Designing a minibinder against bacterial HU beta

This site on the beta subunit of HU, a bacterial DNA-binding protein, poses a mixed chemical problem: a binder must cover aromatic and aliphatic side chains, accommodate the charges around them, and satisfy the backbone of an exposed strand.

Target sequence: MANLTKSDIIASVAEKSGLSRADAGRAVDGLLDTITEALKNGDAANFVGFGSFVARPRAARTGLNPQTKEPIQIAASTVPAFKAGKALKDAVK

Starting binder: DEDEEVFELPDNVGGISLREILKITAAAALLFEVAKRNGLEDDPKVKRILKKAYEFMKEASEAAQ

The predicted pose of the binder on its target:
Amino acid sequence: MANLTKSDIIASVAEKSGLSRADAGRAVDGLLDTITEALKNGDAANFVGFGSFVARPRAARTGLNPQTKEPIQIAASTVPAFKAGKALKDAVK
Amino acid sequence: DEDEEVFELPDNVGGISLREILKITAAAALLFEVAKRNGLEDDPKVKRILKKAYEFMKEASEAAQ
Repeated sequence: MANLTKSDIIASVAEKSGLSRADAGRAVDGLLDTITEALKNGDAANFVGFGSFVARPRAARTGLNPQTKEPIQIAASTVPAFKAGKALKDAVK
Repeated sequence: DEDEEVFELPDNVGGISLREILKITAAAALLFEVAKRNGLEDDPKVKRILKKAYEFMKEASEAAQ
């Protein structure tokens, strides 16, 4: 498990951009909110070179309750996913 | 993209919520853009942070399997 925290990344953003840490933090929060809303609407959030946040569908299916042996319906759902872009993959090699 | 890596992000991994996973990833996306716009793509500290964020997302996806 990486030991990276949001605070470490925000500090780097602030340093490299000339923003205060407070302003960098607010920018990250706004970005998260925007990505979250896009995924709730079934949209992708694309960041050229870095990657894309997508919502992947999970089909409805029938499972079995292991205790009762009765069929149960497992509803269709969506799962958030990240598709890494080429520039990001190249940068981290 | 011939080697698409798709990291399905779990609701929770190792006590870290989906919200926090997305927040870390969003922060990394912002750092990536800031570095690109400022000509800092080769800055070793930036690359180290982006690598850790990438590995975090990969590990979170694998742990959910």

The 65-residue binder pairs a short strand with HU, lays its first helix across the hydrophobic surface, and adds contacts from a second helix. All structures and binding outcomes here are computed, not measured. Target residues are marked HU; all others are the binder's. Each mutant is made from the current lead and compared with it, and its changes are kept only if it becomes the lead.

1. How would binding shift if the binder took on L22R/K23G/T25I? Result: It is predicted to strengthen, and this mutant becomes the current lead. In the first helix, Gly23 removes a positive charge beside HU Lys6, while Ile25 replaces a polar threonine against HU Phe50, Phe53 and Phe82. Arg22 only grazes HU Phe53, where leucine packed. Less repulsion and a better hydrophobic match may both help, but no change is isolated.

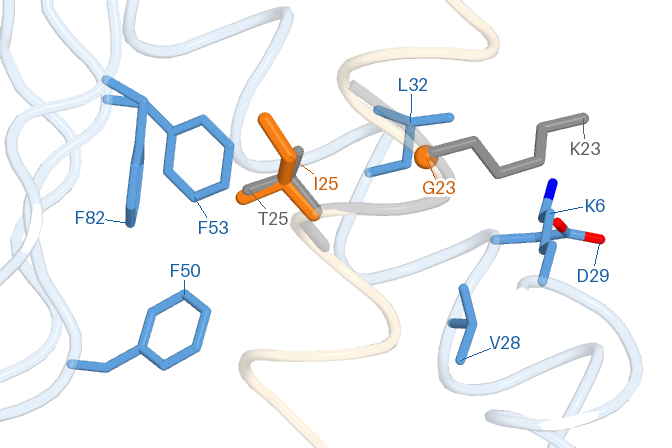
T25I and K23G, with old side chains gray and new ones orange, near HU Lys6, Phe50, Phe53 and Phe82 in blue. The close-ups each come from a single predicted structure, whose polar contacts are dashed; the discussion ignores those that don't recur across predictions.

2. True or false: compared with the current lead, L18K/I49Y changes binding very little. Result: False; predicted binding deteriorates sharply. Leu18 in the first helix rests on HU Pro80, and Ile49 in the second on HU Ile9. The mutant has no reliable pose, so blaming charge or bulk at these nonpolar contacts remains an inference.

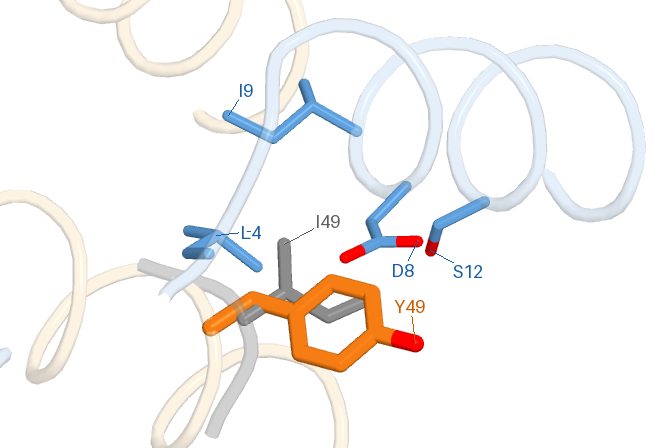
I49Y near HU Leu4, Asp8, Ile9 and Ser12.

3. What effect does E4D/F56K have on how well the binder recognises HU? Result: Predicted recognition suffers. Asp4 loses glutamate's faint contacts just before the strand, and Lys56 in the second helix merely brushes HU Asn3 and Leu4. Leu9 and Leu18 both stop packing against HU Pro80, suggesting an indirect cost.

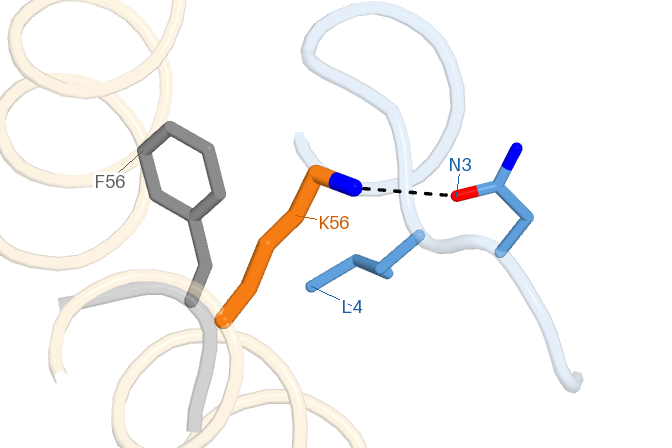
F56K near HU Asn3 and Leu4.

4. How would binding shift with A29L? Result: It is predicted to weaken greatly. In the first helix, leucine keeps alanine's contacts with HU Phe47 and Phe50 and adds HU Leu31. However, Arg19 loses its packing against HU Leu32 and its salt bridge to HU Asp33, which may outweigh the local gain.

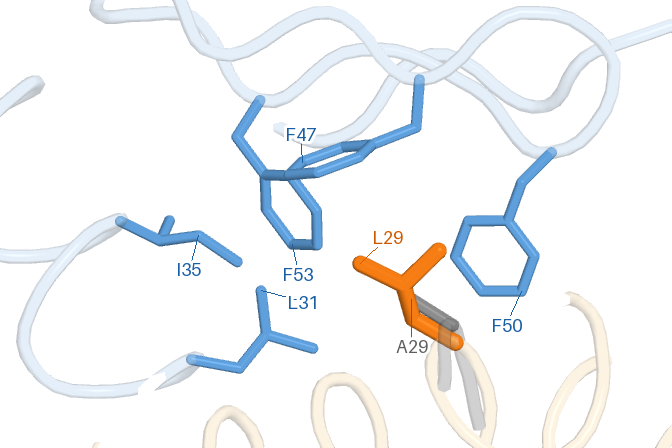
A29L among HU Leu31, Phe47 and Phe50.

5. True or false: I16F/R19I/K51W changes binding very little. Result: False; modelled binding deteriorates severely. Loop residue Ile16 has no stable contact, Arg19 pairs with HU Asp33, and Lys51 in the second helix lies against HU Val92. Isoleucine cannot form that salt bridge, but the mutant's placement is too uncertain to establish the cause.

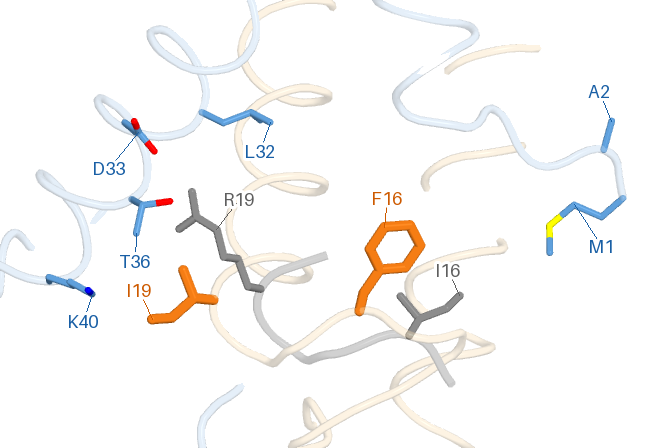
R19I and I16F near HU Met1, Leu32 and Asp33.

6. Can you explain the effect of L9W/I49R/Q65Y on recognition? Result: Predicted recognition suffers badly. Leu9, just past the strand, nestles against HU Pro80 and Ala81, Ile49 meets HU Ile9, and terminal Gln65 has no lasting partner. No dependable pose emerges; tryptophan's bulk or arginine's charge may disturb those nonpolar contacts.

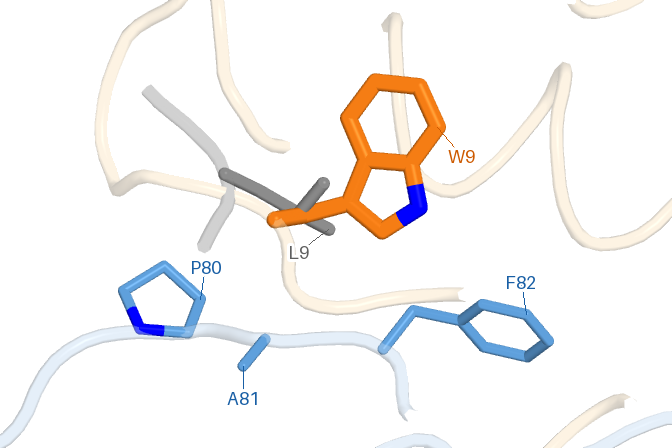
L9W, laid onto the earlier design's pose, beside HU Pro80, Ala81 and Phe82.

7. How would binding shift if the binder took on F7L/I24A/Y54W? Result: It is expected to weaken greatly. Leu7 keeps the strand's backbone hydrogen bond to HU Phe82, but the shorter Ala24 in the first helix scarcely reaches HU Lys6. In the second helix, Trp54 trades HU Leu88 and Lys89 for HU Phe82 and Ala84. Phe32 also loses HU Leu88, so poorer coverage of that leucine may contribute.

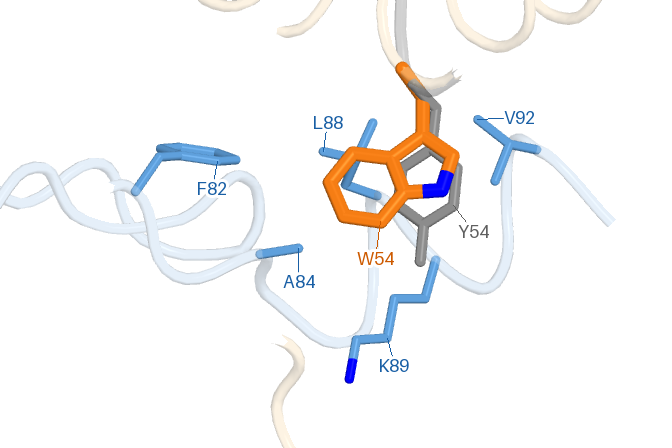
Y54W among HU Phe82, Ala84, Leu88, Lys89 and Val92.

8. True or false: K47E/Q65D changes binding very little. Result: False; predicted binding deteriorates. Position 47 in the second helix skims HU Ala91 before and after, and position 65 stays unengaged. The contacts do not explain the loss, although the binder does become more negative.

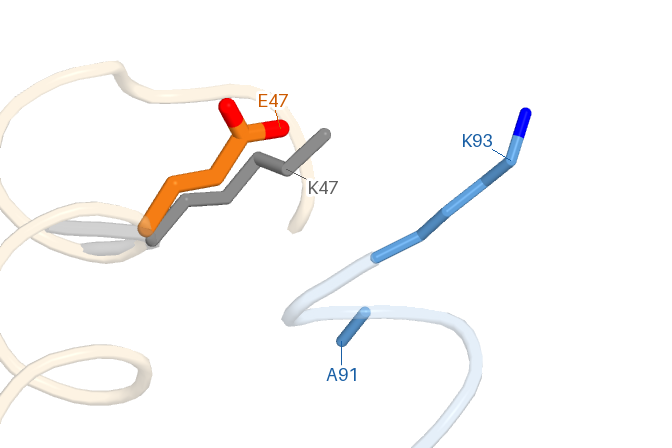
K47E near HU Ala91 and Lys93.

9. What does A28V/L50F do to recognition of HU? Result: Computed recognition suffers greatly. Ala28 in the first helix sits against HU Phe50, while Leu50 in the second hardly reaches HU Val92. Branched valine may crowd the aromatic ring, but there is no trustworthy pose to confirm this.

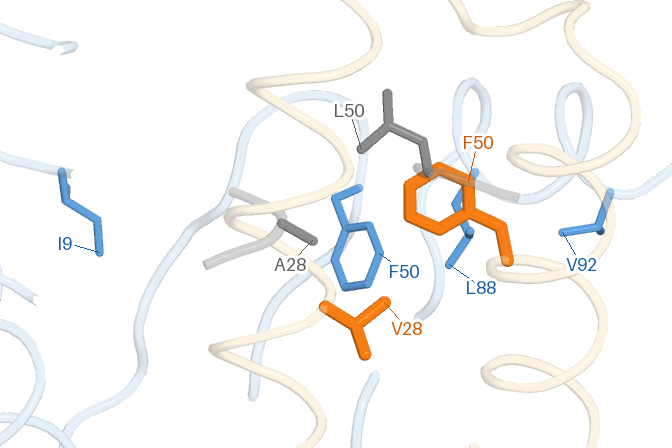
A28V and L50F near HU Ile9, Phe50, Leu88 and Val92.

10. How would binding respond to L30Y/Y54I? Result: It is predicted to weaken sharply. Leu30 in the first helix contacts HU Val13, and Tyr54 spans HU Leu88, Lys89 and Val92. The mutant cannot be placed reliably; crowding at position 30 and loss of the broad ring at 54 are both plausible causes.

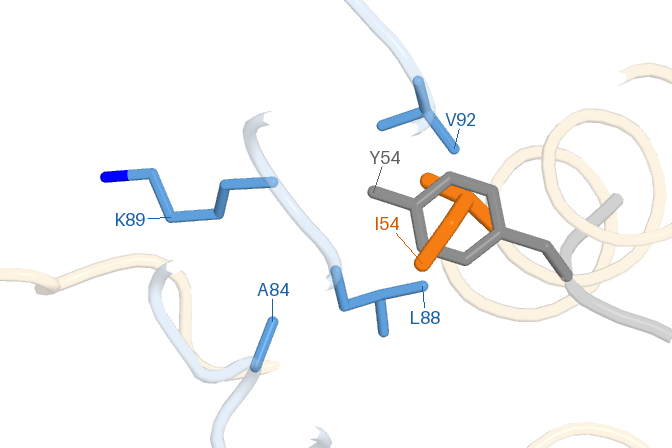
Y54I near HU Leu88, Lys89 and Val92.

11. True or false: L9F/A29L changes binding very little. Result: False; predicted binding deteriorates greatly. Phe9 keeps the backbone hydrogen bond to HU Pro80 but loses leucine's packing. Leu29 again reaches HU Leu31, while Leu18 loses HU Pro80 and Arg19 loses HU Leu32 and Asp33. That end of the first helix seems less well seated.

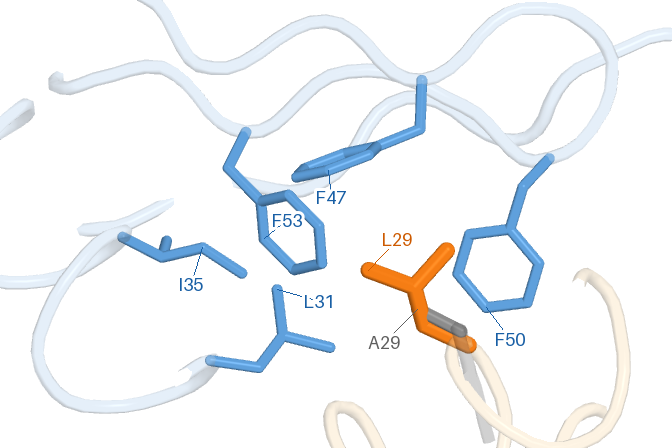
A29L beside HU Leu31, Phe47 and Phe50.

12. How does E8K/V34W/L40V affect recognition? Result: Modelled recognition suffers severely. Strand residue Glu8 lies against HU Val79, while Val34 in the first helix and Leu40 in the following loop meet HU Lys16. Lysine could be repelled by nearby HU Arg56 and Arg58, and the other changes could spoil packing, but no credible pose is available to check.

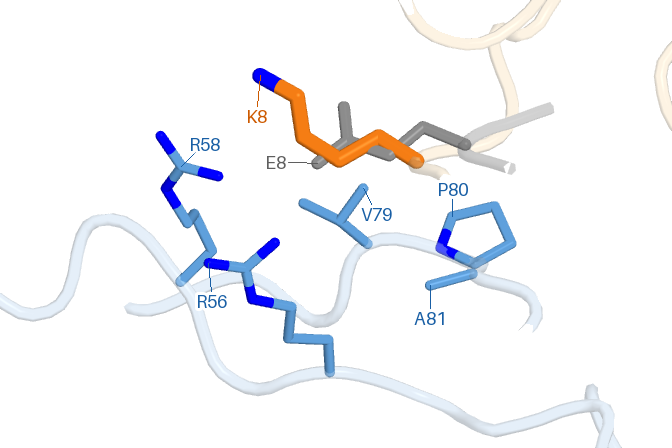
E8K near HU Arg56, Arg58 and Val79.

13. How would binding shift if the binder took on V13M/A29L? Result: It is predicted to strengthen, and this mutant becomes the current lead. Leu29 adds HU Leu31 to its aromatic contacts, and this time Arg19 keeps its partners. Since A29L alone fares badly, V13M appears to make the difference. Neither valine nor methionine at this loop position holds a target contact, so the effect is presumably indirect.

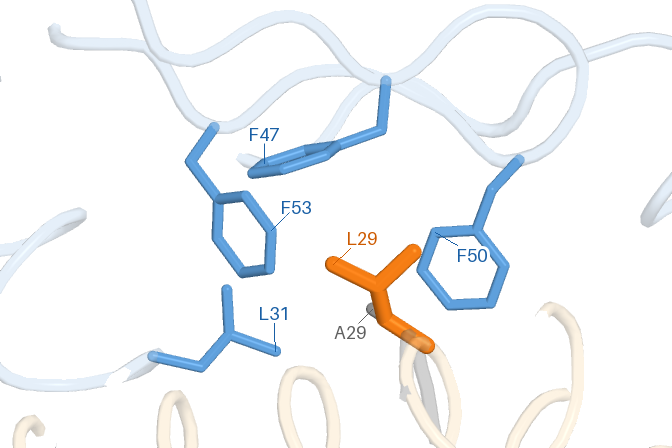
A29L among HU Leu31, Phe47, Phe50 and Phe53.

14. True or false: compared with the current lead, G23L/I49A changes binding very little. Result: False; predicted binding deteriorates. Leu23 presses against HU Lys6, Val28 and Leu32, which glycine only skims. Ala49 largely gives up HU Ile9, and Lys52 loses HU Leu4. Either the lost packing or the added bulk could be responsible.

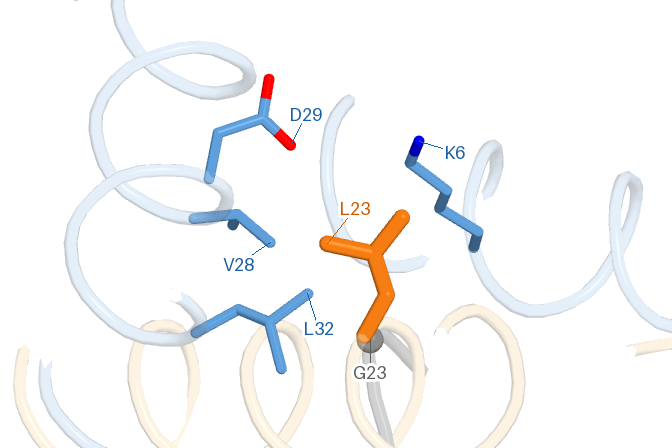
G23L near HU Lys6, Val28 and Leu32.

15. Can you explain the effect of R22L/I25T on recognition? Result: Predicted recognition suffers. Both changes restore starting residues: Leu22 regains HU Phe53, and Thr25 meets the same phenylalanines as isoleucine. A hydroxyl probably suits that aromatic patch less well, although the comparison supports only Arg22 and Ile25 as a pair.

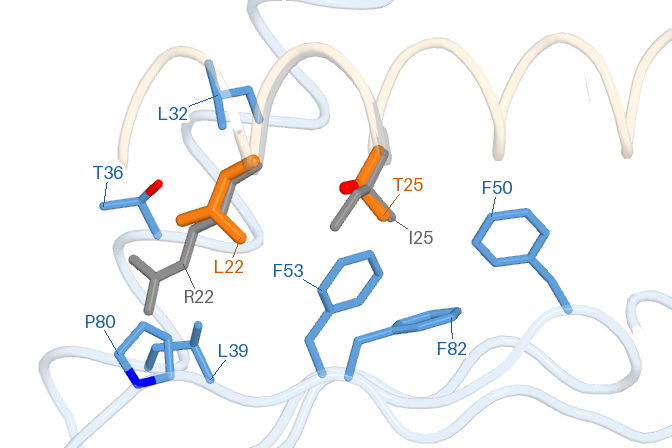
I25T and R22L near HU Phe50, Phe53 and Phe82.

16. How would binding shift with L31M/L50F? Result: It is predicted to stay about the same, so the current lead stands. In the first helix, Met31 keeps HU Ser12 and Val13 but exchanges HU Ile9 for HU Lys16. Phe50 gains packing against HU Leu88. These hydrophobic replacements seem tolerated together.

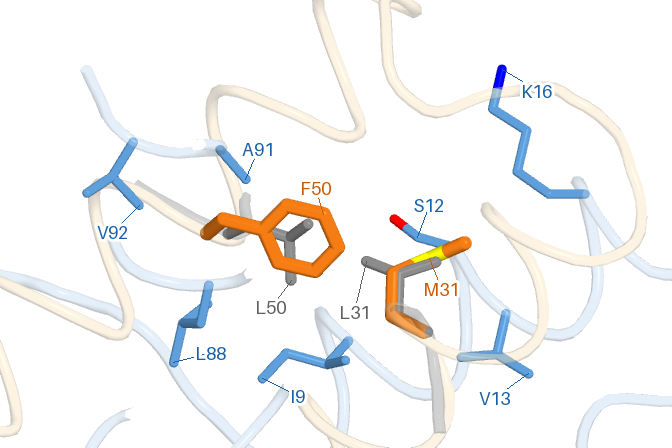
L31M and L50F near HU Ile9, Val13, Lys16 and Leu88.

17. True or false: D1S changes binding very little. Result: False; predicted binding improves, and this mutant becomes the current lead. The change removes a negative charge at the N-terminus, where neither residue has a steady HU partner. Tyr54 gains contact with HU Ala84, but that also happens in unsuccessful mutants, so the contacts leave the gain unexplained.

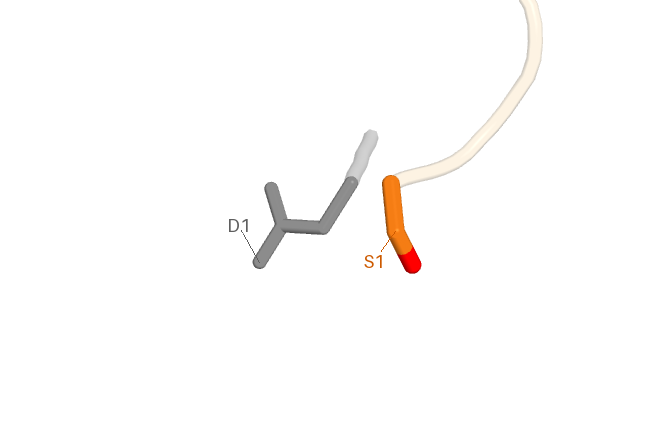
D1S, with no target residue close enough to be drawn.

18. What effect does G23I/I25M/L31N have on recognition? Result: Predicted recognition suffers greatly. Ile23 adds bulk against HU Lys6, Val28 and Leu32, and Met25 retains the aromatic contacts. Asn31 hydrogen-bonds to HU Ser12 and the HU Ile9 backbone, while Leu40 and Asp43 lose HU Lys16. The new bonds may not repay the cost of burying a polar amide, and position 23 may be crowded.

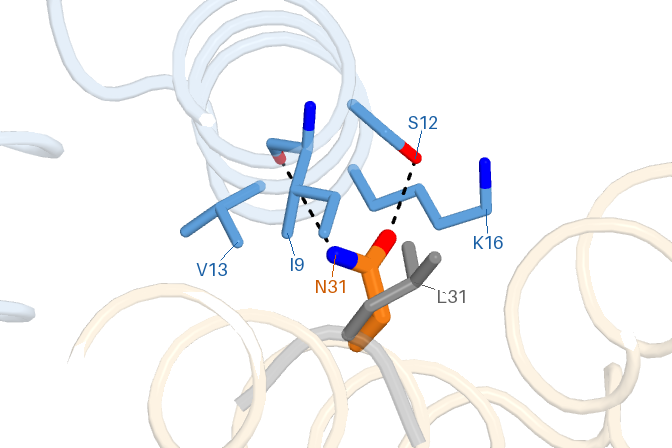
L31N among HU Ile9, Ser12, Val13 and Lys16.

19. How would binding shift if the binder took on G23L alone? Result: It is predicted to weaken greatly. Gly23 lies close to HU Lys6, Val28 and Leu32, and with leucine there the binder finds no convincing pose. This isolated change suggests that the helix needs a very small residue here to settle against HU.

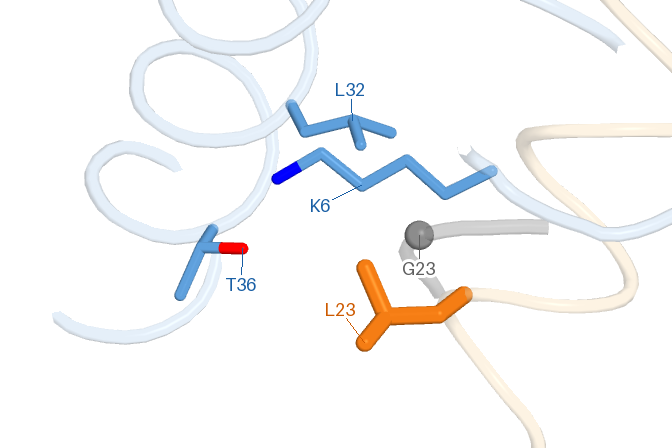
G23L near HU Lys6, Leu32 and Thr36.

The best design carries D1S/V13M/L22R/K23G/T25I/A29L. Its interface is modelled with confidence, and it is predicted to bind far better than the starting binder.

Final binder: SEDEEVFELPDNMGGISLREIRGIIAAALLLFEVAKRNGLEDDPKVKRILKKAYEFMKEASEAAQ

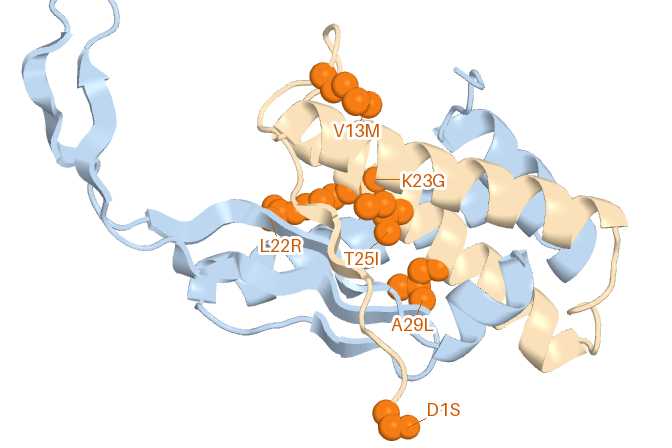
The final complex, with HU pale blue, the binder pale orange, and side chains that differ from the start as orange spheres.

The predictions favor a binder whose first helix presents a hydrophobic face: Ile25, Ala28, Leu29 and Phe32 against HU's phenylalanine cluster, and Ala27, Leu30 and Leu31 against the patch formed by HU Ile9, Val13 and Val28. Leu29 is favored only in company with Met13. Position 23 does best as glycine, and position 1 prefers serine to aspartate.

Around that face, the models favor backbone pairing from Glu5, Phe7 and Leu9 to HU Ala84, Phe82 and Pro80. Aliphatic side chains suit positions 9, 18 and 49, and Tyr54 covers HU Leu88 and Val92. Salt bridges join Glu8 to HU Arg56, Arg19 to HU Asp33, and Asp43 to HU Lys16.

The clearest thing to avoid is bulk at position 23. Combined changes also argue, less directly, against charged or large aromatic residues at positions 9, 18 and 49, polar residues on the hydrophobic face, and disruption of the salt bridges. Extra contact at one position does not ensure better predicted binding, especially when the rest of the interface loosens.